A glutamate juts from a helix on the psi subunit of DNA polymerase III from Vibrio tapetis, right beside a patch of greasy side chains. That surface was the target for a helical minibinder of 67 residues.

Target sequence: MSQHPYLEEMQIDQWIIHRPDNLVYGKDTRVISLSDDCLLLLVASGIPVGNDVEFFAKVAKSFGVALSQAQFIQASALDNVEVNDSTEWIWLTGMPEAAIQAVKQRWPDKKILSSLPLNQINDNNIERRALWQQIKSYE

Starting binder: SSASLFQKGQMYSALLQHKKMKGEKDKETLEEAKEFVKKMEKQGDKSENFQNIIKIVKELIKELENQ

The two are predicted to dock like this:
């Protein structure tokens, strides 16, 4: 039987709703599936816009990722994201150290970047250099 | 999936709007956006929101090419 048109448009969100382990708390419990060509997962407070999307696109290009090969989620979705083999990079912004370490333990084979929120690093040479050092460490 | 392509369309829309406001031509970004539009069109999603984001990105590409 074909899927409901609403389910097709919101496919990831509706499939989480049918998983019983997600119904007991008030955060977004929808499973996020990454596309097969997603090379970079950005974890941030919102989708980047303005100067932040330009900065994001430039940084991603420095390690060979086009904007079309990146995908965004909020930190609250990390427990429900399904990361696939194509996703080489996970970029964590504005997350506490304990959460960063948990991501590194969960995906020890992925290249993990951590930084302040995008709007706090774009014009901050110290934070930009720290991010660059992380990228370089995976070469 | 249509959801992941829609999100990427939102990011390209934001990037192209930013380039337009700065008066910048960025041929590489324009060509990437054109290739991405082809991907979105191949998805075959007929929903209004999906079609609207395609239209927005295509219009921004046209405006940037003509400025």

Nothing here was measured: every structure and every effect on binding is a prediction.

The binder began with its first helix across the site, Met11 on the greasy patch and Lys19 and Lys22 paired with the glutamate, the target's Glu54. Its second helix reached the target's Asp37 and Lys61. A script made each mutant from the parent, meaning the best binder so far.

L15Y replaced a binder leucine resting on the target's Val53 and Glu54. Predicted engagement of the target waned. Tyrosine added contacts with Ala57 and Leu67, but the binder shifted and its Met11 left the target's Ile47, Pro48 and Leu67 for Gln71 and Phe72. The ring was probably too bulky to fit without dislodging a neighbor.

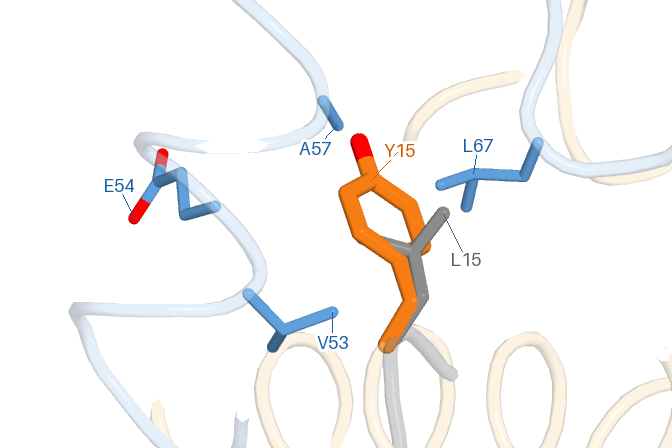
L15Y, with the old side chain in gray, the new one in orange, and target residues Val53, Glu54, Ala57 and Leu67 in blue. Dashes in these pictures mark polar contacts in a single prediction; the text counts only contacts that most of the models share.

K8T and E32Y came together. Lys8 had formed a salt bridge with the target's Asp37 and hydrogen bonds to Ser35 and the Ser68 backbone, while Glu32 had paired with Lys61. In the model, the pair seemed to hurt binding badly. No reliable binding arrangement emerged, perhaps because both helices lost a charged partner at once.

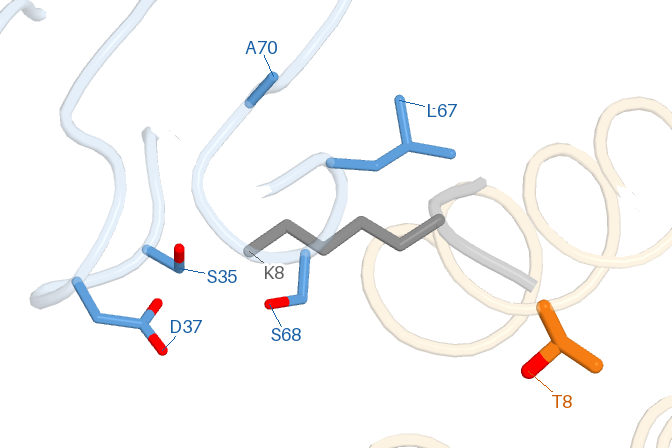
K8T with target residues Ser35, Asp37 and Ser68.

M21N changed a methionine that had no lasting contact with the target. Computed affinity moved upward, and this mutant became the parent. Asparagine made no lasting contact either, but the binder resettled, bringing its Ser2 and Ala3 against the target's Tyr25 and its Phe6 against Val24. Any benefit was presumably indirect.

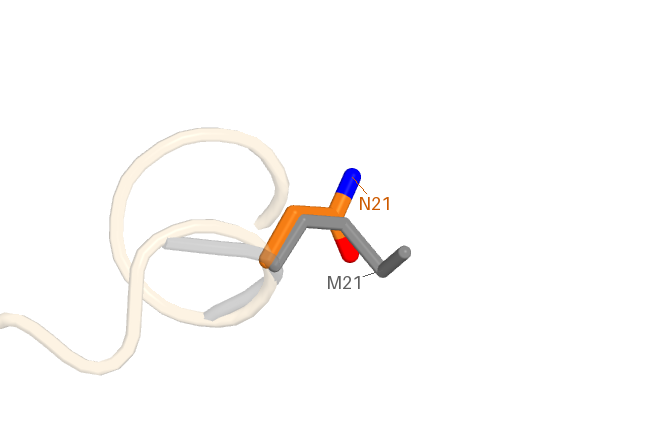
M21N, with no target residue close enough to show.

L15R put a charge where leucine now touched the target's Val53, Glu54 and Leu67. The binder was predicted to bind far worse. Arginine paired with Glu54, but the binder's His18 and Lys22 lost their bonds to that same glutamate, and the Leu67 contact went too. The newcomer apparently competed for a partner already taken.

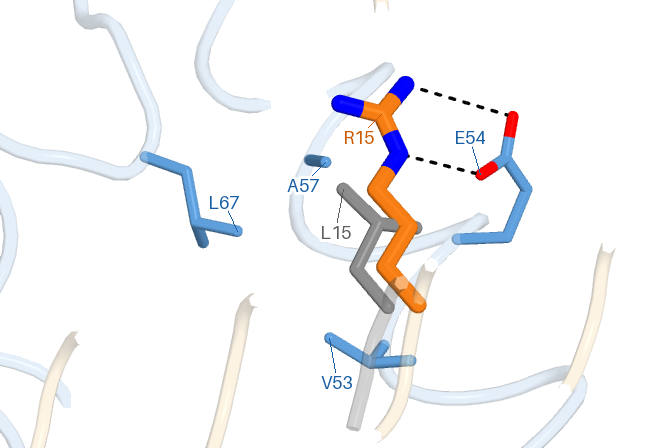
L15R with target residues Val53, Glu54, Ala57 and Leu67.

H18V and K39R altered a histidine that lay on the target's Gly50 and Asn51 and hydrogen-bonded to Glu54, and a lysine paired with Asp37. This form gripped more tightly in the model and became the parent. Valine sat against Gly50 and Glu54, arginine kept the salt bridge, and the recent Tyr25 and Val24 contacts vanished. Neither mutation can be credited alone, but the histidine's hydrogen bond looked expendable.

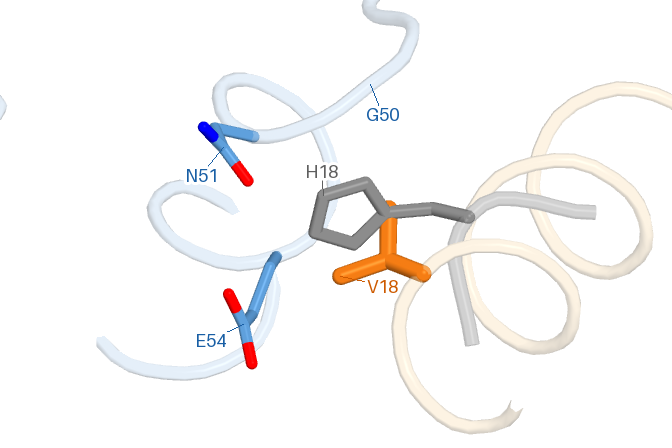
H18V with target residues Gly50, Asn51 and Glu54.

M11F and R39K swapped the methionine on the target's Ile47, Pro48 and Leu67, and returned Asp37's partner to lysine. Predicted binding trailed the parent's. Phenylalanine kept the old contacts and added Phe56, Ala70, Gln71 and Phe72, while lysine held the salt bridge. A rigid ring may fit less comfortably than flexible methionine, though losing arginine could also have mattered.

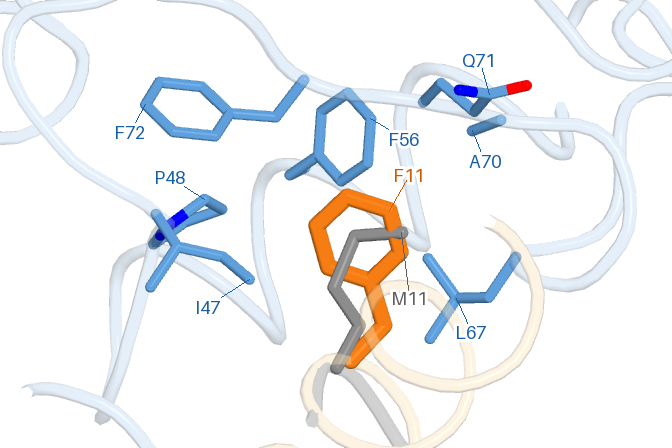
M11F with target residues Ile47, Pro48, Phe56, Leu67 and Phe72.

E24M and R39Y removed a binder glutamate lying near the like-charged Glu54, along with the arginine paired with Asp37. Modelled engagement weakened. Neither replacement settled against the target, so whatever came of easing the repulsion, the pair was a net loss.

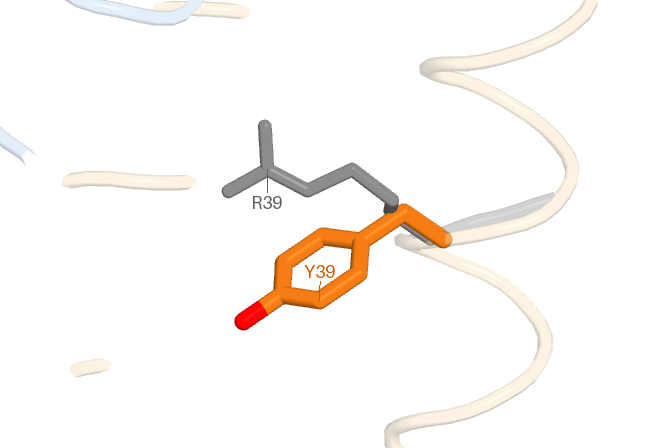
R39Y, with no target residue near enough to draw.

M11I and A14V changed the methionine on the greasy patch and an alanine that only grazed the target from Pro48 to Gly50 and at Val53. They appeared to hurt predicted binding severely. Isoleucine traded Pro48 for Val53, valine pressed on Val49, Gly50 and Val53, and the binder's Gln10 lost Ile47. Side chains that branch close to the backbone may have crowded this stretch, and they also suit helices less well.

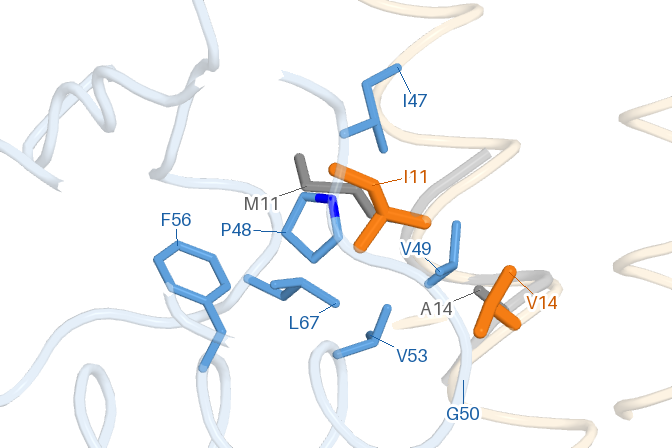
M11I and A14V with target residues Ile47, Pro48, Val49, Gly50, Val53 and Leu67.

L15N and V18L replaced the leucine on the target's Val53, Glu54 and Leu67 and the valine on Gly50 and Glu54. Computed affinity moved sharply downward. The model found no convincing way to seat the binder. Polar asparagine on a largely greasy surface was a plausible cause, but the larger residue at position 18 may have contributed.

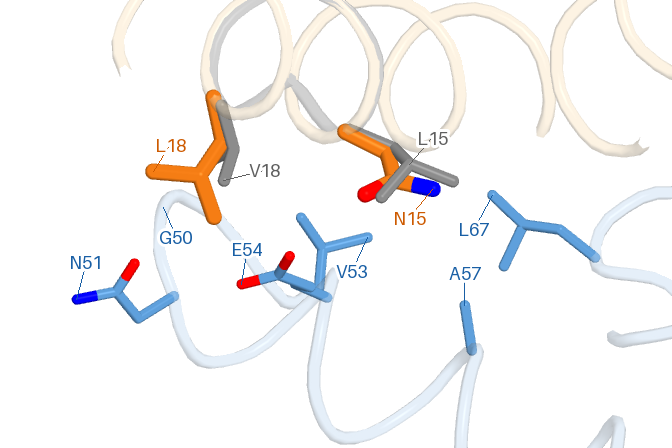
L15N and V18L with target residues Gly50, Val53, Glu54 and Leu67.

M11F returned with E28K, which reversed the charge of a glutamate paired with the target's Lys61. The mutant was expected to bind far worse. Phenylalanine again spread beyond methionine's footprint, but Lys28 found no partner and the binder's Glu32 lost Lys61 as well. Facing lysine with lysine likely added to any cost of the ring.

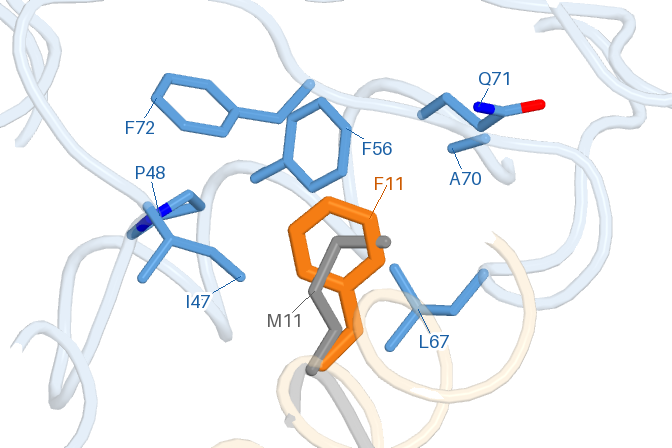
M11F with target residues Ile47, Pro48, Phe56, Leu67 and Phe72.

L30I changed a second-helix leucine with no steady hold on the target. This form was predicted to grip about as tightly, and the parent stayed. Isoleucine also kept clear of the interface, as might be expected of so mild a swap.

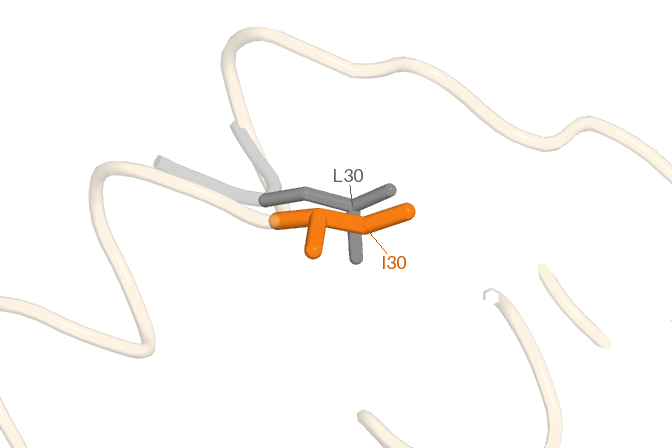
L30I, with no target residue close enough to show.

K19E reversed a lysine that formed a salt bridge with the target's Glu54. Modelled binding fell short of the parent's. The new glutamate made no lasting contact, and probably cost an attraction while adding negative charge near an acid.

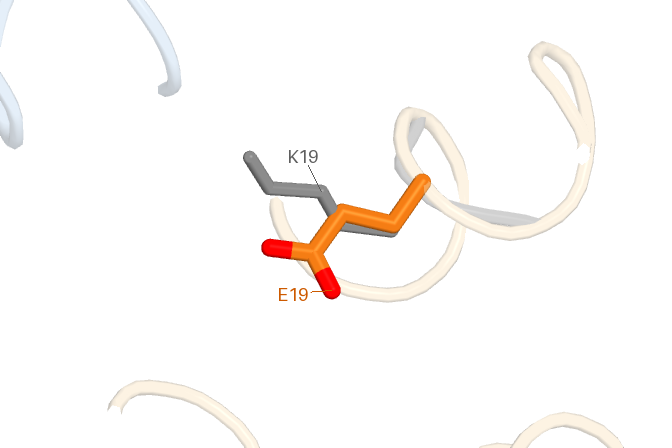
K19E, with no target residue near enough to draw.

K22R exchanged another of Glu54's lysine partners for a different positive residue. Predicted engagement waned. Arginine kept the salt bridge and even added a hydrogen bond to the target's Asn51, so the contacts do not explain the decline.

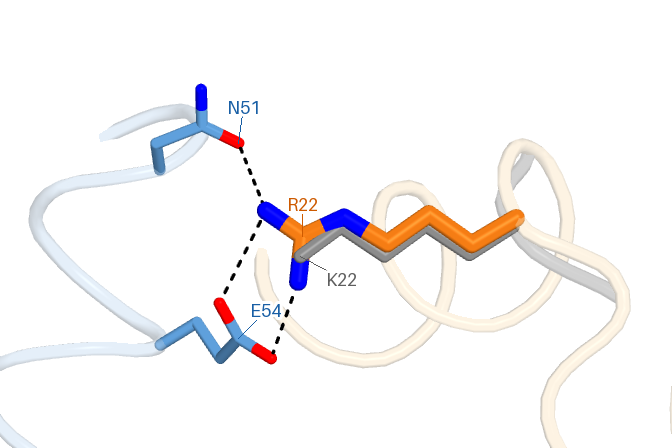
K22R with target residues Asn51 and Glu54.

K22L made the same Glu54-bound lysine nonpolar. By the model's account, it hurt binding badly. Leucine did not engage the target, and fresh contacts between the binder's N-terminal end and the target's Leu23 and Tyr25 did not compensate. Charge seemed to matter here, although arginine had shown that it was not the whole story.

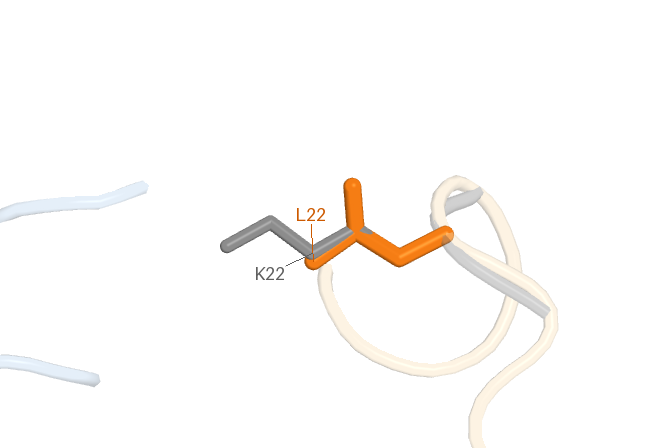
K22L, with no target residue close enough to show.

A14S and F36I changed the alanine that skimmed the target's loop around Val49 and a phenylalanine lying on Ser68. Computed affinity moved upward, making this the parent. Serine rested on Val49 and hydrogen-bonded to the Gly50 backbone, while isoleucine stayed on Ser68. The binder shifted, and its Leu15 lost Leu67 and its Glu32 lost Lys61. A small hydroxyl plausibly suited the loop's backbone, but the two mutations were never separated.

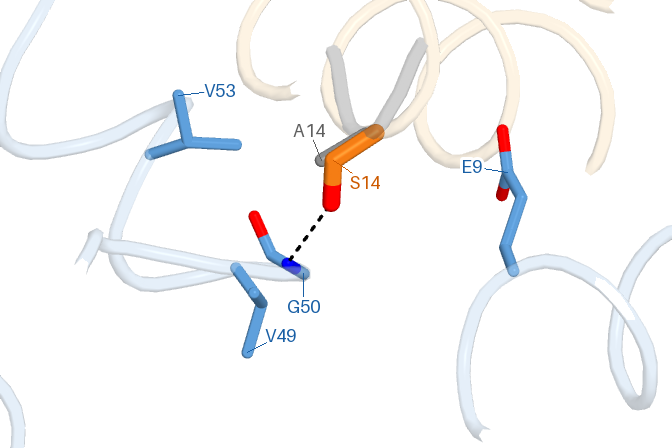
A14S with target residues Glu9, Val49, Gly50 and Val53.

R39L and I53M replaced the arginine paired with the target's Asp37 and a third-helix isoleucine with no regular target contact. The binder was expected to bind about equally well, and the parent was kept. Neither new residue held the target, but the binder's Lys8 picked up Asp37, perhaps covering for the arginine.

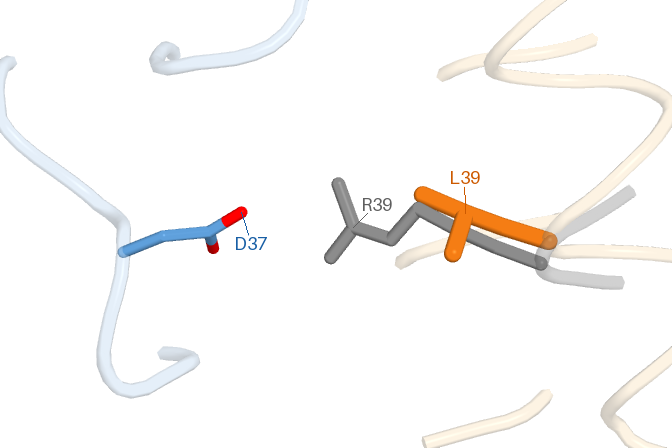
R39L with target residue Asp37.

Q10W enlarged a glutamine that touched the target's Ile16 and Ile47. The predicted grip was about as tight as before, so the parent remained. Tryptophan lay on Ile47 and Val49, apparently exchanging one contact for another with no net benefit from its size.

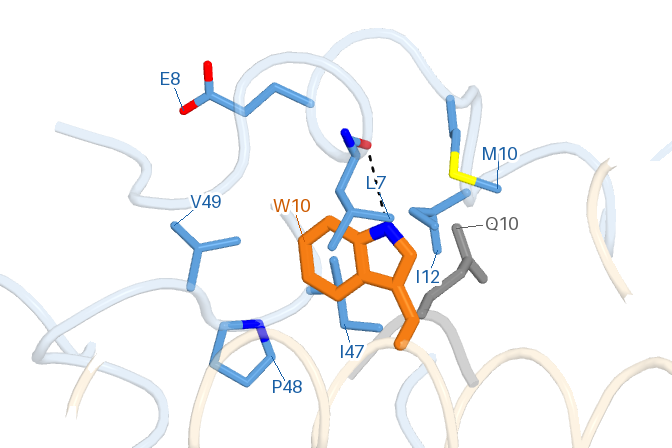
Q10W with target residues Ile47, Pro48 and Val49.

Y12Q came with E63Y. Tyr12 had leaned on the target's Leu67 and Ser68 and hydrogen-bonded to the Ser68 backbone, whereas Glu63 had no steady contact. Computed binding trailed far behind the parent's. No dependable arrangement emerged, and losing the tyrosine was the likelier cause, since it alone had been holding the target.

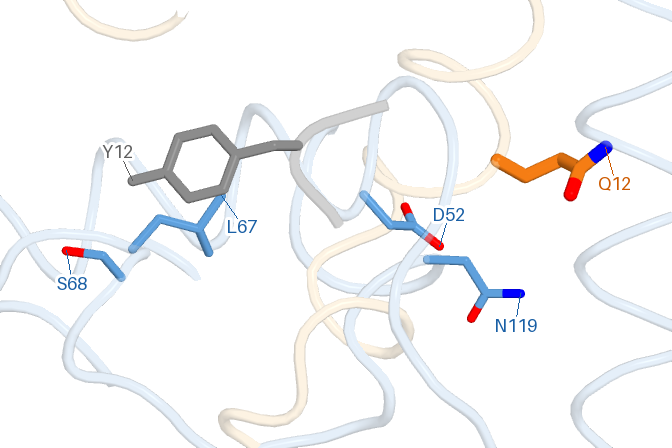
Y12Q with target residues Leu67 and Ser68.

E24H and R39E removed the binder's acid near Glu54 and turned Asp37's arginine partner negative. Modelled engagement declined. Neither new residue made a lasting contact, though the binder's Lys8 again took up Asp37. Repulsion between Glu39 and that aspartate may have been responsible, but the other mutation to replace Glu24 had also come in a weaker mutant.

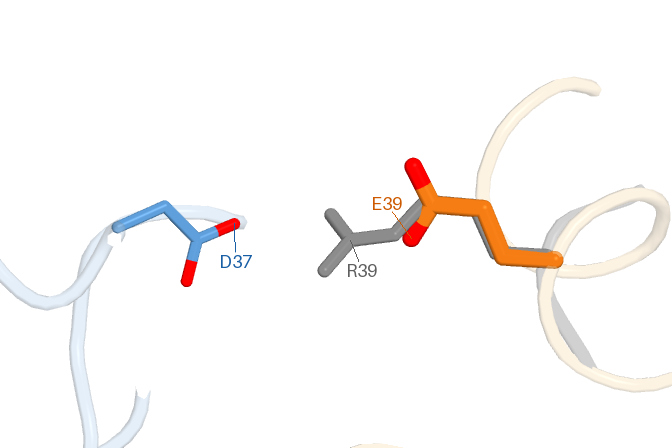
R39E with target residue Asp37.

The best design overall carried A14S, H18V, M21N, F36I and K39R. It was predicted to bind far better than the starting binder, with a confidently modelled interface.

Final binder: SSASLFQKGQMYSSLLQVKKNKGEKDKETLEEAKEIVKRMEKQGDKSENFQNIIKIVKELIKELENQ

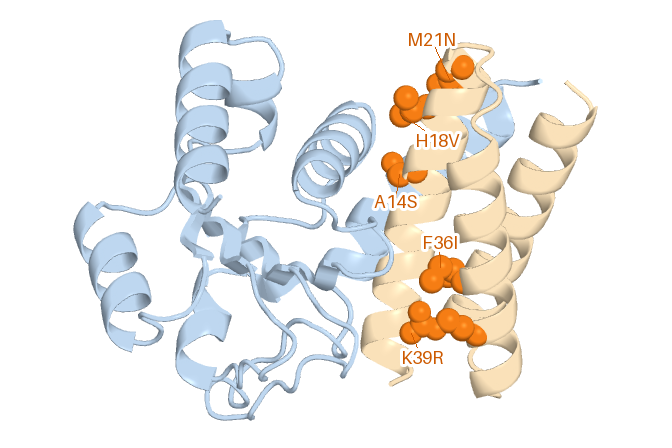
The final complex, with the target in pale blue, the binder in pale orange, and side chains that differ from the start as orange spheres.

The predictions favor a binder whose first helix carries the interface with well-fitted side chains. They favor methionine at position 11 against the target's Ile47, Pro48, Val53 and Leu67, tyrosine at 12 on Leu67 and Ser68, and medium-sized, nonpolar leucine at 15. Along the target's Gly50, they lean toward compact residues, serine at 14 and valine at 18, though each arrived with a companion mutation.

Around that core, the predictions favor complementary charge: lysines at binder positions 19 and 22 on the Glu54 side, glutamate at 28 for Lys61, and a positive residue at 8 or 39 within reach of Asp37. They argue against reversing those charges, sending an arginine to Glu54 from position 15, or adding bulk merely to touch more of the target, since extra contacts often accompanied weaker predicted binding.